# Substitutions in a minibinder against a lysozyme inhibitor domain

The target is a C-type lysozyme inhibitor domain-containing protein from Rhodobacterales.

Target: MLRMLTTCLTLIAPAAWAQCQNGPELFSCSFSDGKKAVHICHDGERYSYAYGRLGNTPDLFLQRGLDEIHFTPWNGIGRSYWEEVQFFNNSVTYKINFNVDRMQGDDAEPEGQLSVHEGDERLALLICDAGSVRVNFTPLANAWYDAGF

Starting binder, 92 residues: QDEYRQALIDDYDRQAELMERLRHLPPEEQRRILRRFQRRAREIWLDFFAKQRDRPPNLTEEQRRQRQRQLEEFQRRIEELYREFQRLIDEQ

Backbone model:
Amino acid sequence: MLRMLTTCLTLIAPAAWAQCQNGPELFSCSFSDGKKAVHICHDGERYSYAYGRLGNTPDLFLQRGLDEIHFTPWNGIGRSYWEEVQFFNNSVTYKINFNVDRMQGDDAEPEGQLSVHEGDERLALLICDAGSVRVNFTPLANAWYDAGF
Amino acid sequence: QDEYRQALIDDYDRQAELMERLRHLPPEEQRRILRRFQRRAREIWLDFFAKQRDRPPNLTEEQRRQRQRQLEEFQRRIEELYREFQRLIDEQ
């Protein structure tokens, strides 16, 4: 059973990074007029990060446990509601951030970005296409709080 | 609406006062109280945002009244939040 499930998932899942297969989507947005996208999913106990051209095998795919990522829930302060999650791959950090301008009231829309860092150097900054952000970090936030972080 | 924006500005002032009073508690109590405040604030604000995102582009009169009731409930939850955490700080 386990070998067959693993084989089926690994051999057939090039489209899996475009949709979360085994749990809720925590974040997604597109970049460069829909040419690229990022997806963050909760899959069992693990959290996945997938980035790449829409319709292709991801340029980067990471899976990490809760203790292998960093989550910053909103601190309750300031004009913007914002949260961030960080994935690590060797010395490189992938930061996914969204914010909502609370002063915009009924029309507030989330804005999102992906930044890539190595040490103190920011290697890249990608701004989500307007209107493309889908975000629900609540399952991650609950796990984060419950773990005592 | 200007009432919403003014309430948000007043909220900033209350946050600053809460943080100043919280700073005078032992560090363990500061962390405990702040975490509870932040978790509750997060729940209240995300619920409000979710209701805004499900709104149709053109509102009927009944939908406008429902939206007003949702705003009033949200404001009540925020007021209760601040009163609760003021009491927790004062009881230390």

All structures and outcomes here are computed predictions, not measurements.

## The aspartate loop and the first helix

Imagine a candidate that differs from the template, our best design so far, only by Q52R and R55L. Binder Q52 grazes target D106, while R55 forms salt bridges with target D106 and D107. How would its affinity compare?

Predicted affinity is roughly unchanged, so the template stays. L55 has no steady contact, but R52 pairs with D106, so one positive charge may stand in for another.

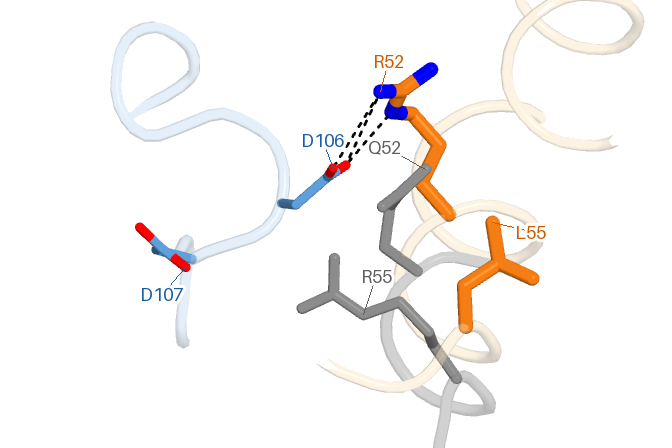
R55L and Q52R beside target D106 and D107, with old side chains gray, new ones orange and target residues blue. The close-ups each come from a single predicted structure, whose polar contacts are dashed; some don't hold up in repeat predictions, and the text doesn't count them.

How does a candidate with Y4F and Q52D compare with the template? Binder Y4 hydrogen-bonds to the backbone of target R102 and rests against target G105, and Q52 again grazes target D106.

It falls short in the prediction, and no reliable pose emerges. Phenylalanine lacks tyrosine's hydroxyl, and D52 would put a negative charge near another, so either could be responsible.

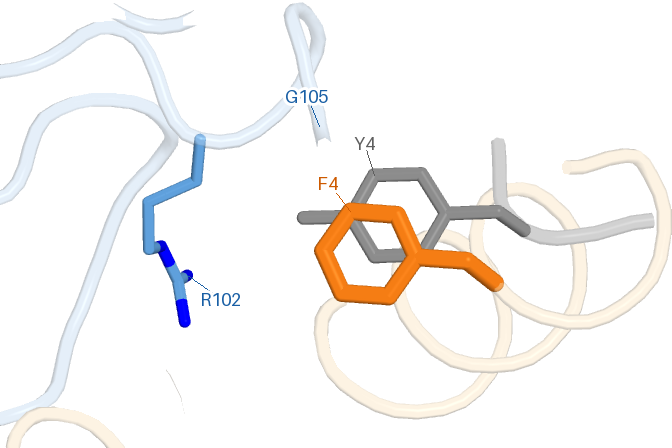
Y4F near target R102 and G105.

Would you expect Q15W and W45I to loosen the hold? Binder Q15 hydrogen-bonds to the backbone of target G76, and W45 lies against target W74, Y81 and R102.

No, the modelled hold is about the same, and neither is kept. W15 only brushes G76, while I45 retains W74 and Y81. Small gains elsewhere may offset the losses.

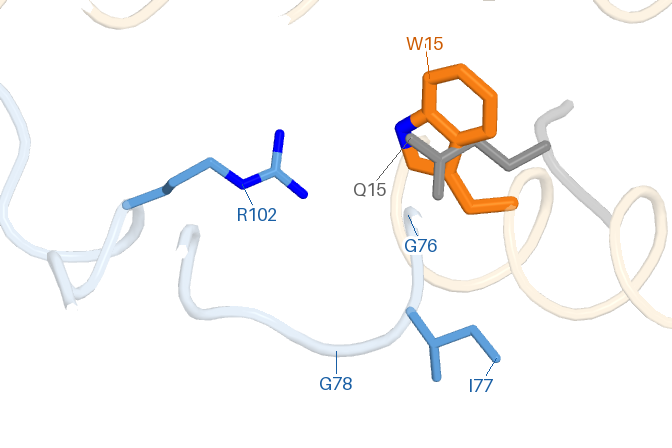
Q15W with target G76, I77, G78 and R102.

## The surface around target Y81

Is a candidate with R14G and L46W a tighter or a looser binder? Binder R14 has no steady target contact, and L46 touches only target Y81.

It is predicted to be far tighter and becomes the template. G14 remains out of contact, but W46 spreads across target Y81, F98 and V135 and both touches and hydrogen-bonds to N136. The large indole probably covers surface that leucine cannot reach, although the two substitutions are not separated.

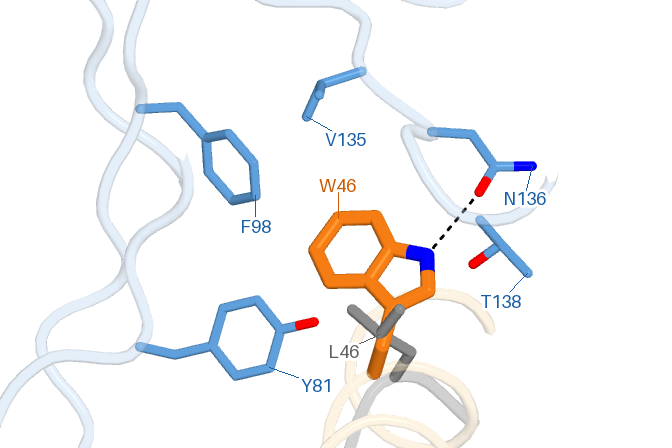
L46W among target Y81, F98, V135, N136 and T138.

Do F37Y and F49L strengthen binding? Binder F37 skims target G76, while F49 packs against target Y81, V100 and R102.

Yes, predicted binding strengthens, and both carry forward. Y37 still only skims G76, and L49 keeps just Y81. The contacts do not explain this gain.

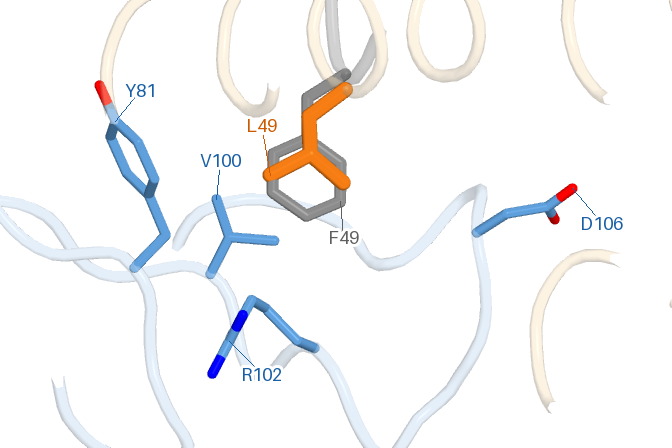
F49L with target Y81, V100, R102 and D106.

Suppose we make R39H and W46L. Binder R39 lies against target Y145 and forms a salt bridge with target D146, and W46 covers the patch beside target Y81. What happens to affinity?

Predicted affinity is far lower, and the template stands. H39 keeps Y145 and hydrogen-bonds to target N142 but loses the salt bridge, while L46 reaches only Y81. This fits the inference that tryptophan matters, though the lost charge may cost something too.

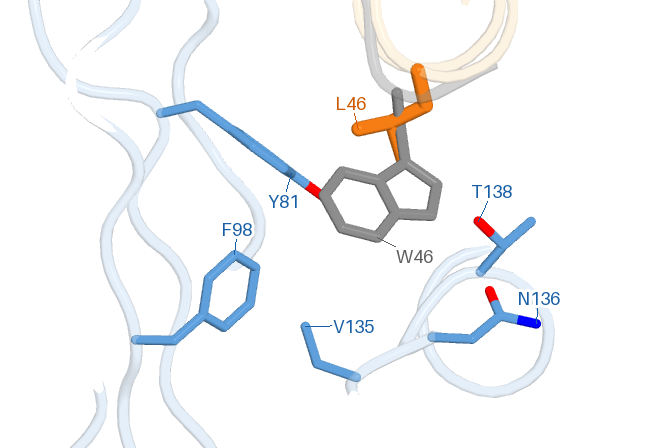
W46L against target Y81, F98, V135, N136 and T138.

## The target's loops and the middle of the second helix

How does a candidate with Y4S and Q15V measure up? Binder Y4 bonds to the backbone of target R102 and touches G105 and D106. Binder Q15 bonds to the backbone of target G76 and touches I77.

It is predicted to trail the template and is dropped. S4 and V15 only graze the target, and both hydrogen bonds vanish. Since an earlier candidate tolerates losing Q15, position 4 is the likelier cause.

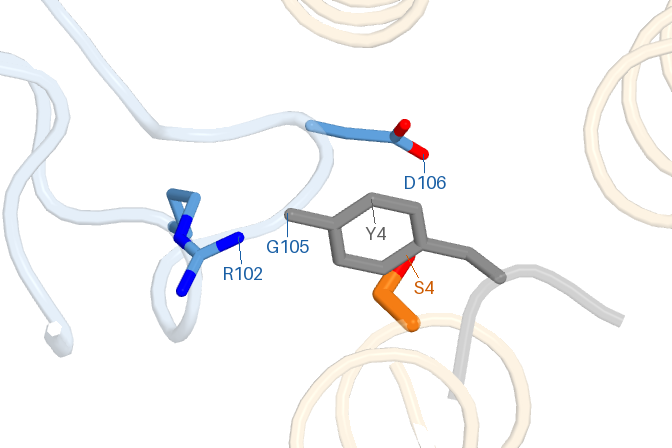
Y4S beside target R102, G105 and D106.

Would R42K and L49R loosen the hold? Binder R42 forms a salt bridge with target E83, hydrogen-bonds to target Y81 and T138, and packs against those two, A141 and Y145. Binder L49 touches target Y81.

Yes, the computed hold loosens greatly, so we keep the template. K42 preserves E83 and Y81 but loses the rest, and R49 trades Y81 for a hydrogen bond to the backbone of target A108. Lysine's single amino group probably cannot replace arginine's broad, flat guanidinium.

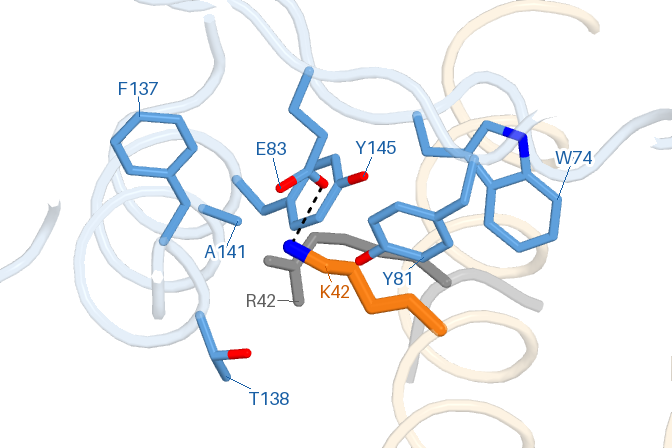
R42K amid target W74, Y81, E83, F137, T138, A141 and Y145.

Now pair R42K with R55F. Binder R42 has the same network, and R55 forms a salt bridge with target D107. Is this candidate tighter or looser?

It is far looser in the model and is set aside. K42 holds target Y81, E83 and A141 but again misses T138 and Y145, and F55 has no steady contact. Two large losses sharing R42K suggest that charge alone is insufficient there.

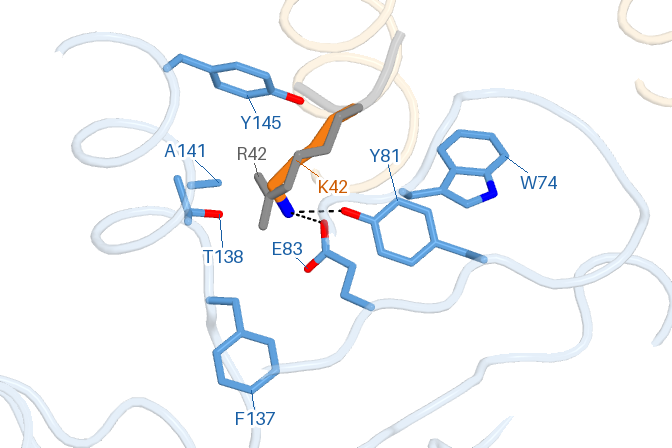
R42K with target W74, Y81, E83, F137, T138, A141 and Y145.

Do Y4A and R39E strengthen the grip? Binder Y4 sits on the target's R102 loop region, and R39 meets target Y145 and D146.

No, predicted binding gets much weaker, and the template remains. The pose shifts, A4 loses steady contact, and E39 keeps only Y145. A glutamate near D146 plausibly turns attraction into repulsion, on top of the missing tyrosine.

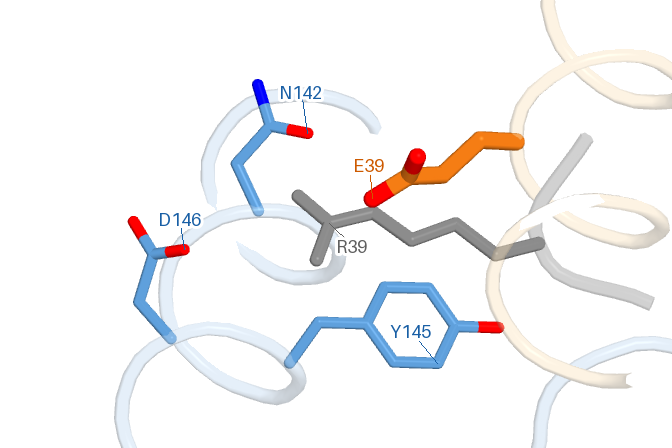
R39E near target N142, Y145 and D146.

Picture a candidate with Y4N and L8M. Binder Y4 and L8 both meet target R102, with Y4 also touching target G105 and D106, and L8 touching target M103. How would affinity compare?

It is predicted to be far lower, and neither substitution survives. With no trustworthy pose, we cannot read new contacts. Still, every candidate that replaces Y4 fares worse, suggesting that its ring and hydroxyl help anchor the first helix.

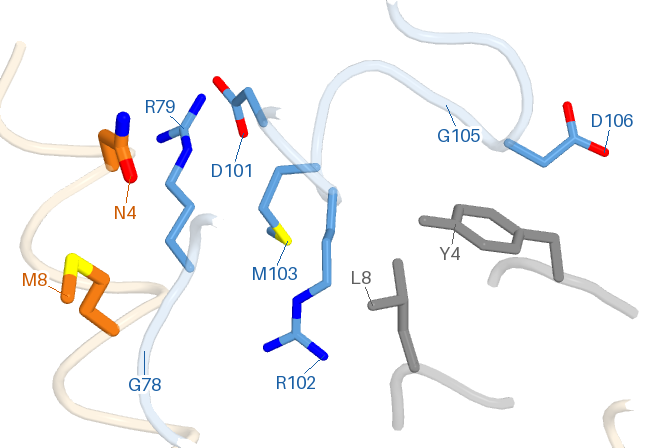
Y4N and L8M laid onto the template's pose, with target G78, R79, D101, R102, M103, G105 and D106.

Where does a candidate with R42H and R55H stand? Binder R42 links target Y81, E83 and T138, while R55 pairs with target D107.

It falls far short in the prediction and is discarded. H42 hydrogen-bonds to target Y81, E83 and Y145 but loses T138 and the salt bridge, and H55 has no steady contact. Shorter and mostly uncharged, histidine seems unable to do arginine's job.

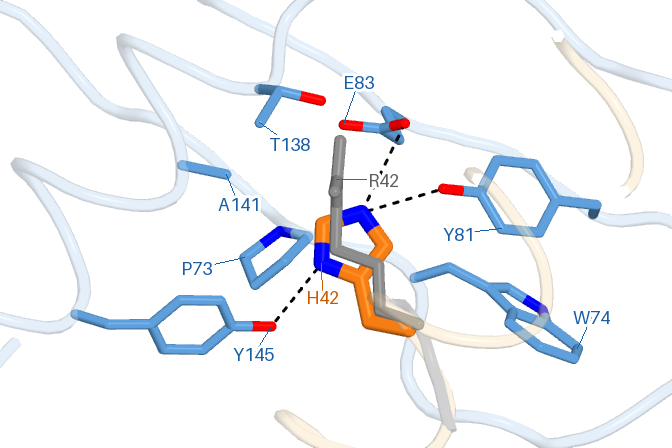
R42H among target P73, W74, Y81, E83, T138, A141 and Y145.

## The rim and the outer surface

Would you expect Q15Y and R39N to weaken the hold? Binder Q15 meets target G76 and I77, and R39 meets target Y145 and D146.

Yes, the predicted hold is much weaker, no dependable pose appears, and the template stays. Even tryptophan is tolerated at 15 in an earlier candidate, so suspicion falls on losing R39's positive charge.

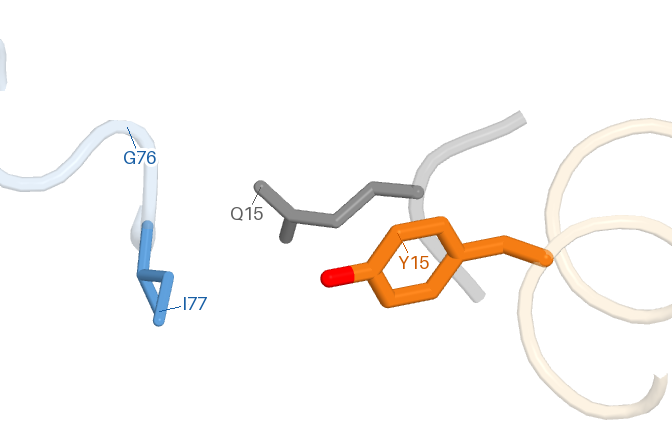
Q15Y laid onto the template's pose, beside target G76 and I77.

Is a candidate with Q38G and Q52R tighter or looser? Binder Q38 touches target N75 and hydrogen-bonds to its backbone, while Q52 rests against target D106.

It is predicted to be tighter and becomes the template. G38 only brushes the target, but binder M19 and Y37 now pack against target I77 and G76. R52 gains a salt bridge to D106 as binder R67 loses one. Glycine may let the loop settle closer, and R52 may help now that R55 is retained, but neither is tested alone.

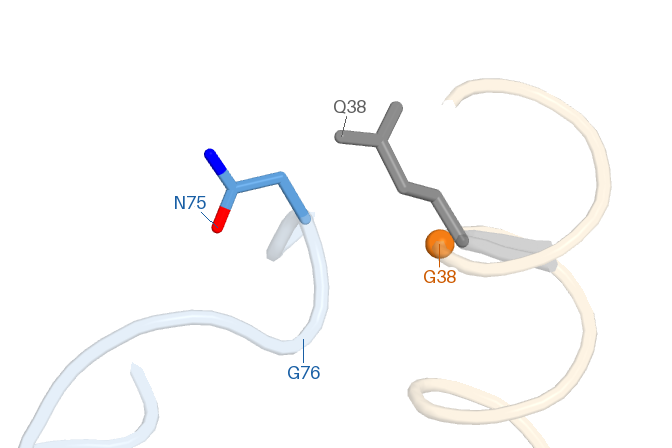
Q38G next to target N75 and G76.

Do E3Q and Q66E strengthen binding? Neither binder E3 nor Q66 has a steady target contact.

No, predicted binding stays roughly where it is, and neither is kept. The new side chains also make no steady contact, which probably explains the indifference.

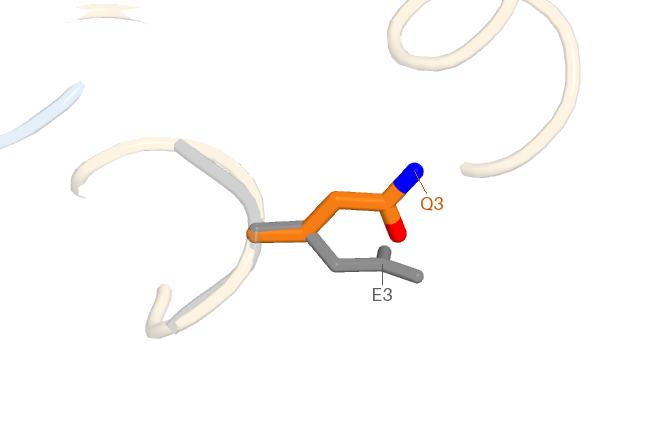
E3Q, with no target residue close enough to be drawn.

## What the target asks of a binder

The best design carries R14G, F37Y, Q38G, L46W, F49L and Q52R, and is predicted to bind far better than the start.

Its sequence: QDEYRQALIDDYDGQAELMERLRHLPPEEQRRILRRYGRRAREIWWDFLAKRRDRPPNLTEEQRRQRQRQLEEFQRRIEELYREFQRLIDEQ

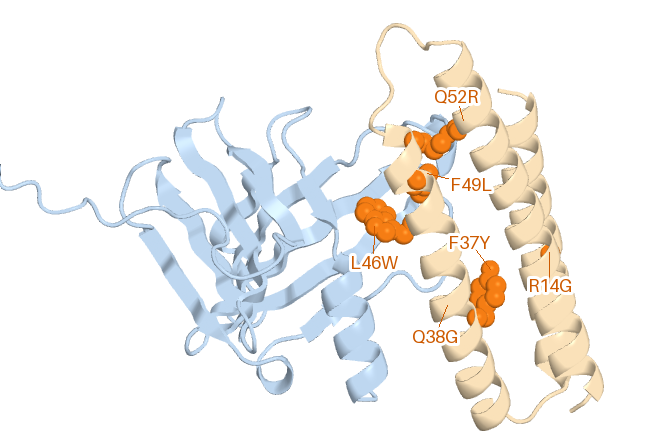
The final complex, target pale blue and binder pale orange, with side chains that differ from the start as orange spheres.

Because substitutions come in pairs, each position's role is an inference. The predictions favor a core on the binder's second helix: tryptophan at 46 to cover target Y81, F98 and V135 and bond to N136, and arginine at 42 to join target Y81, E83 and T138. Binder W45 and L49 add hydrophobic packing on Y81.

Around that core, they favor tyrosine at binder position 4 against target R102, arginine at 39 facing target D146, and arginine at 52 facing target D106. Glycine at 38 suits the target's N75 loop, at least alongside R52.

The predictions argue against replacing binder Y4 or R39, shrinking W46, exchanging R42 for lysine or histidine, or pointing acidic side chains at the target's aspartates.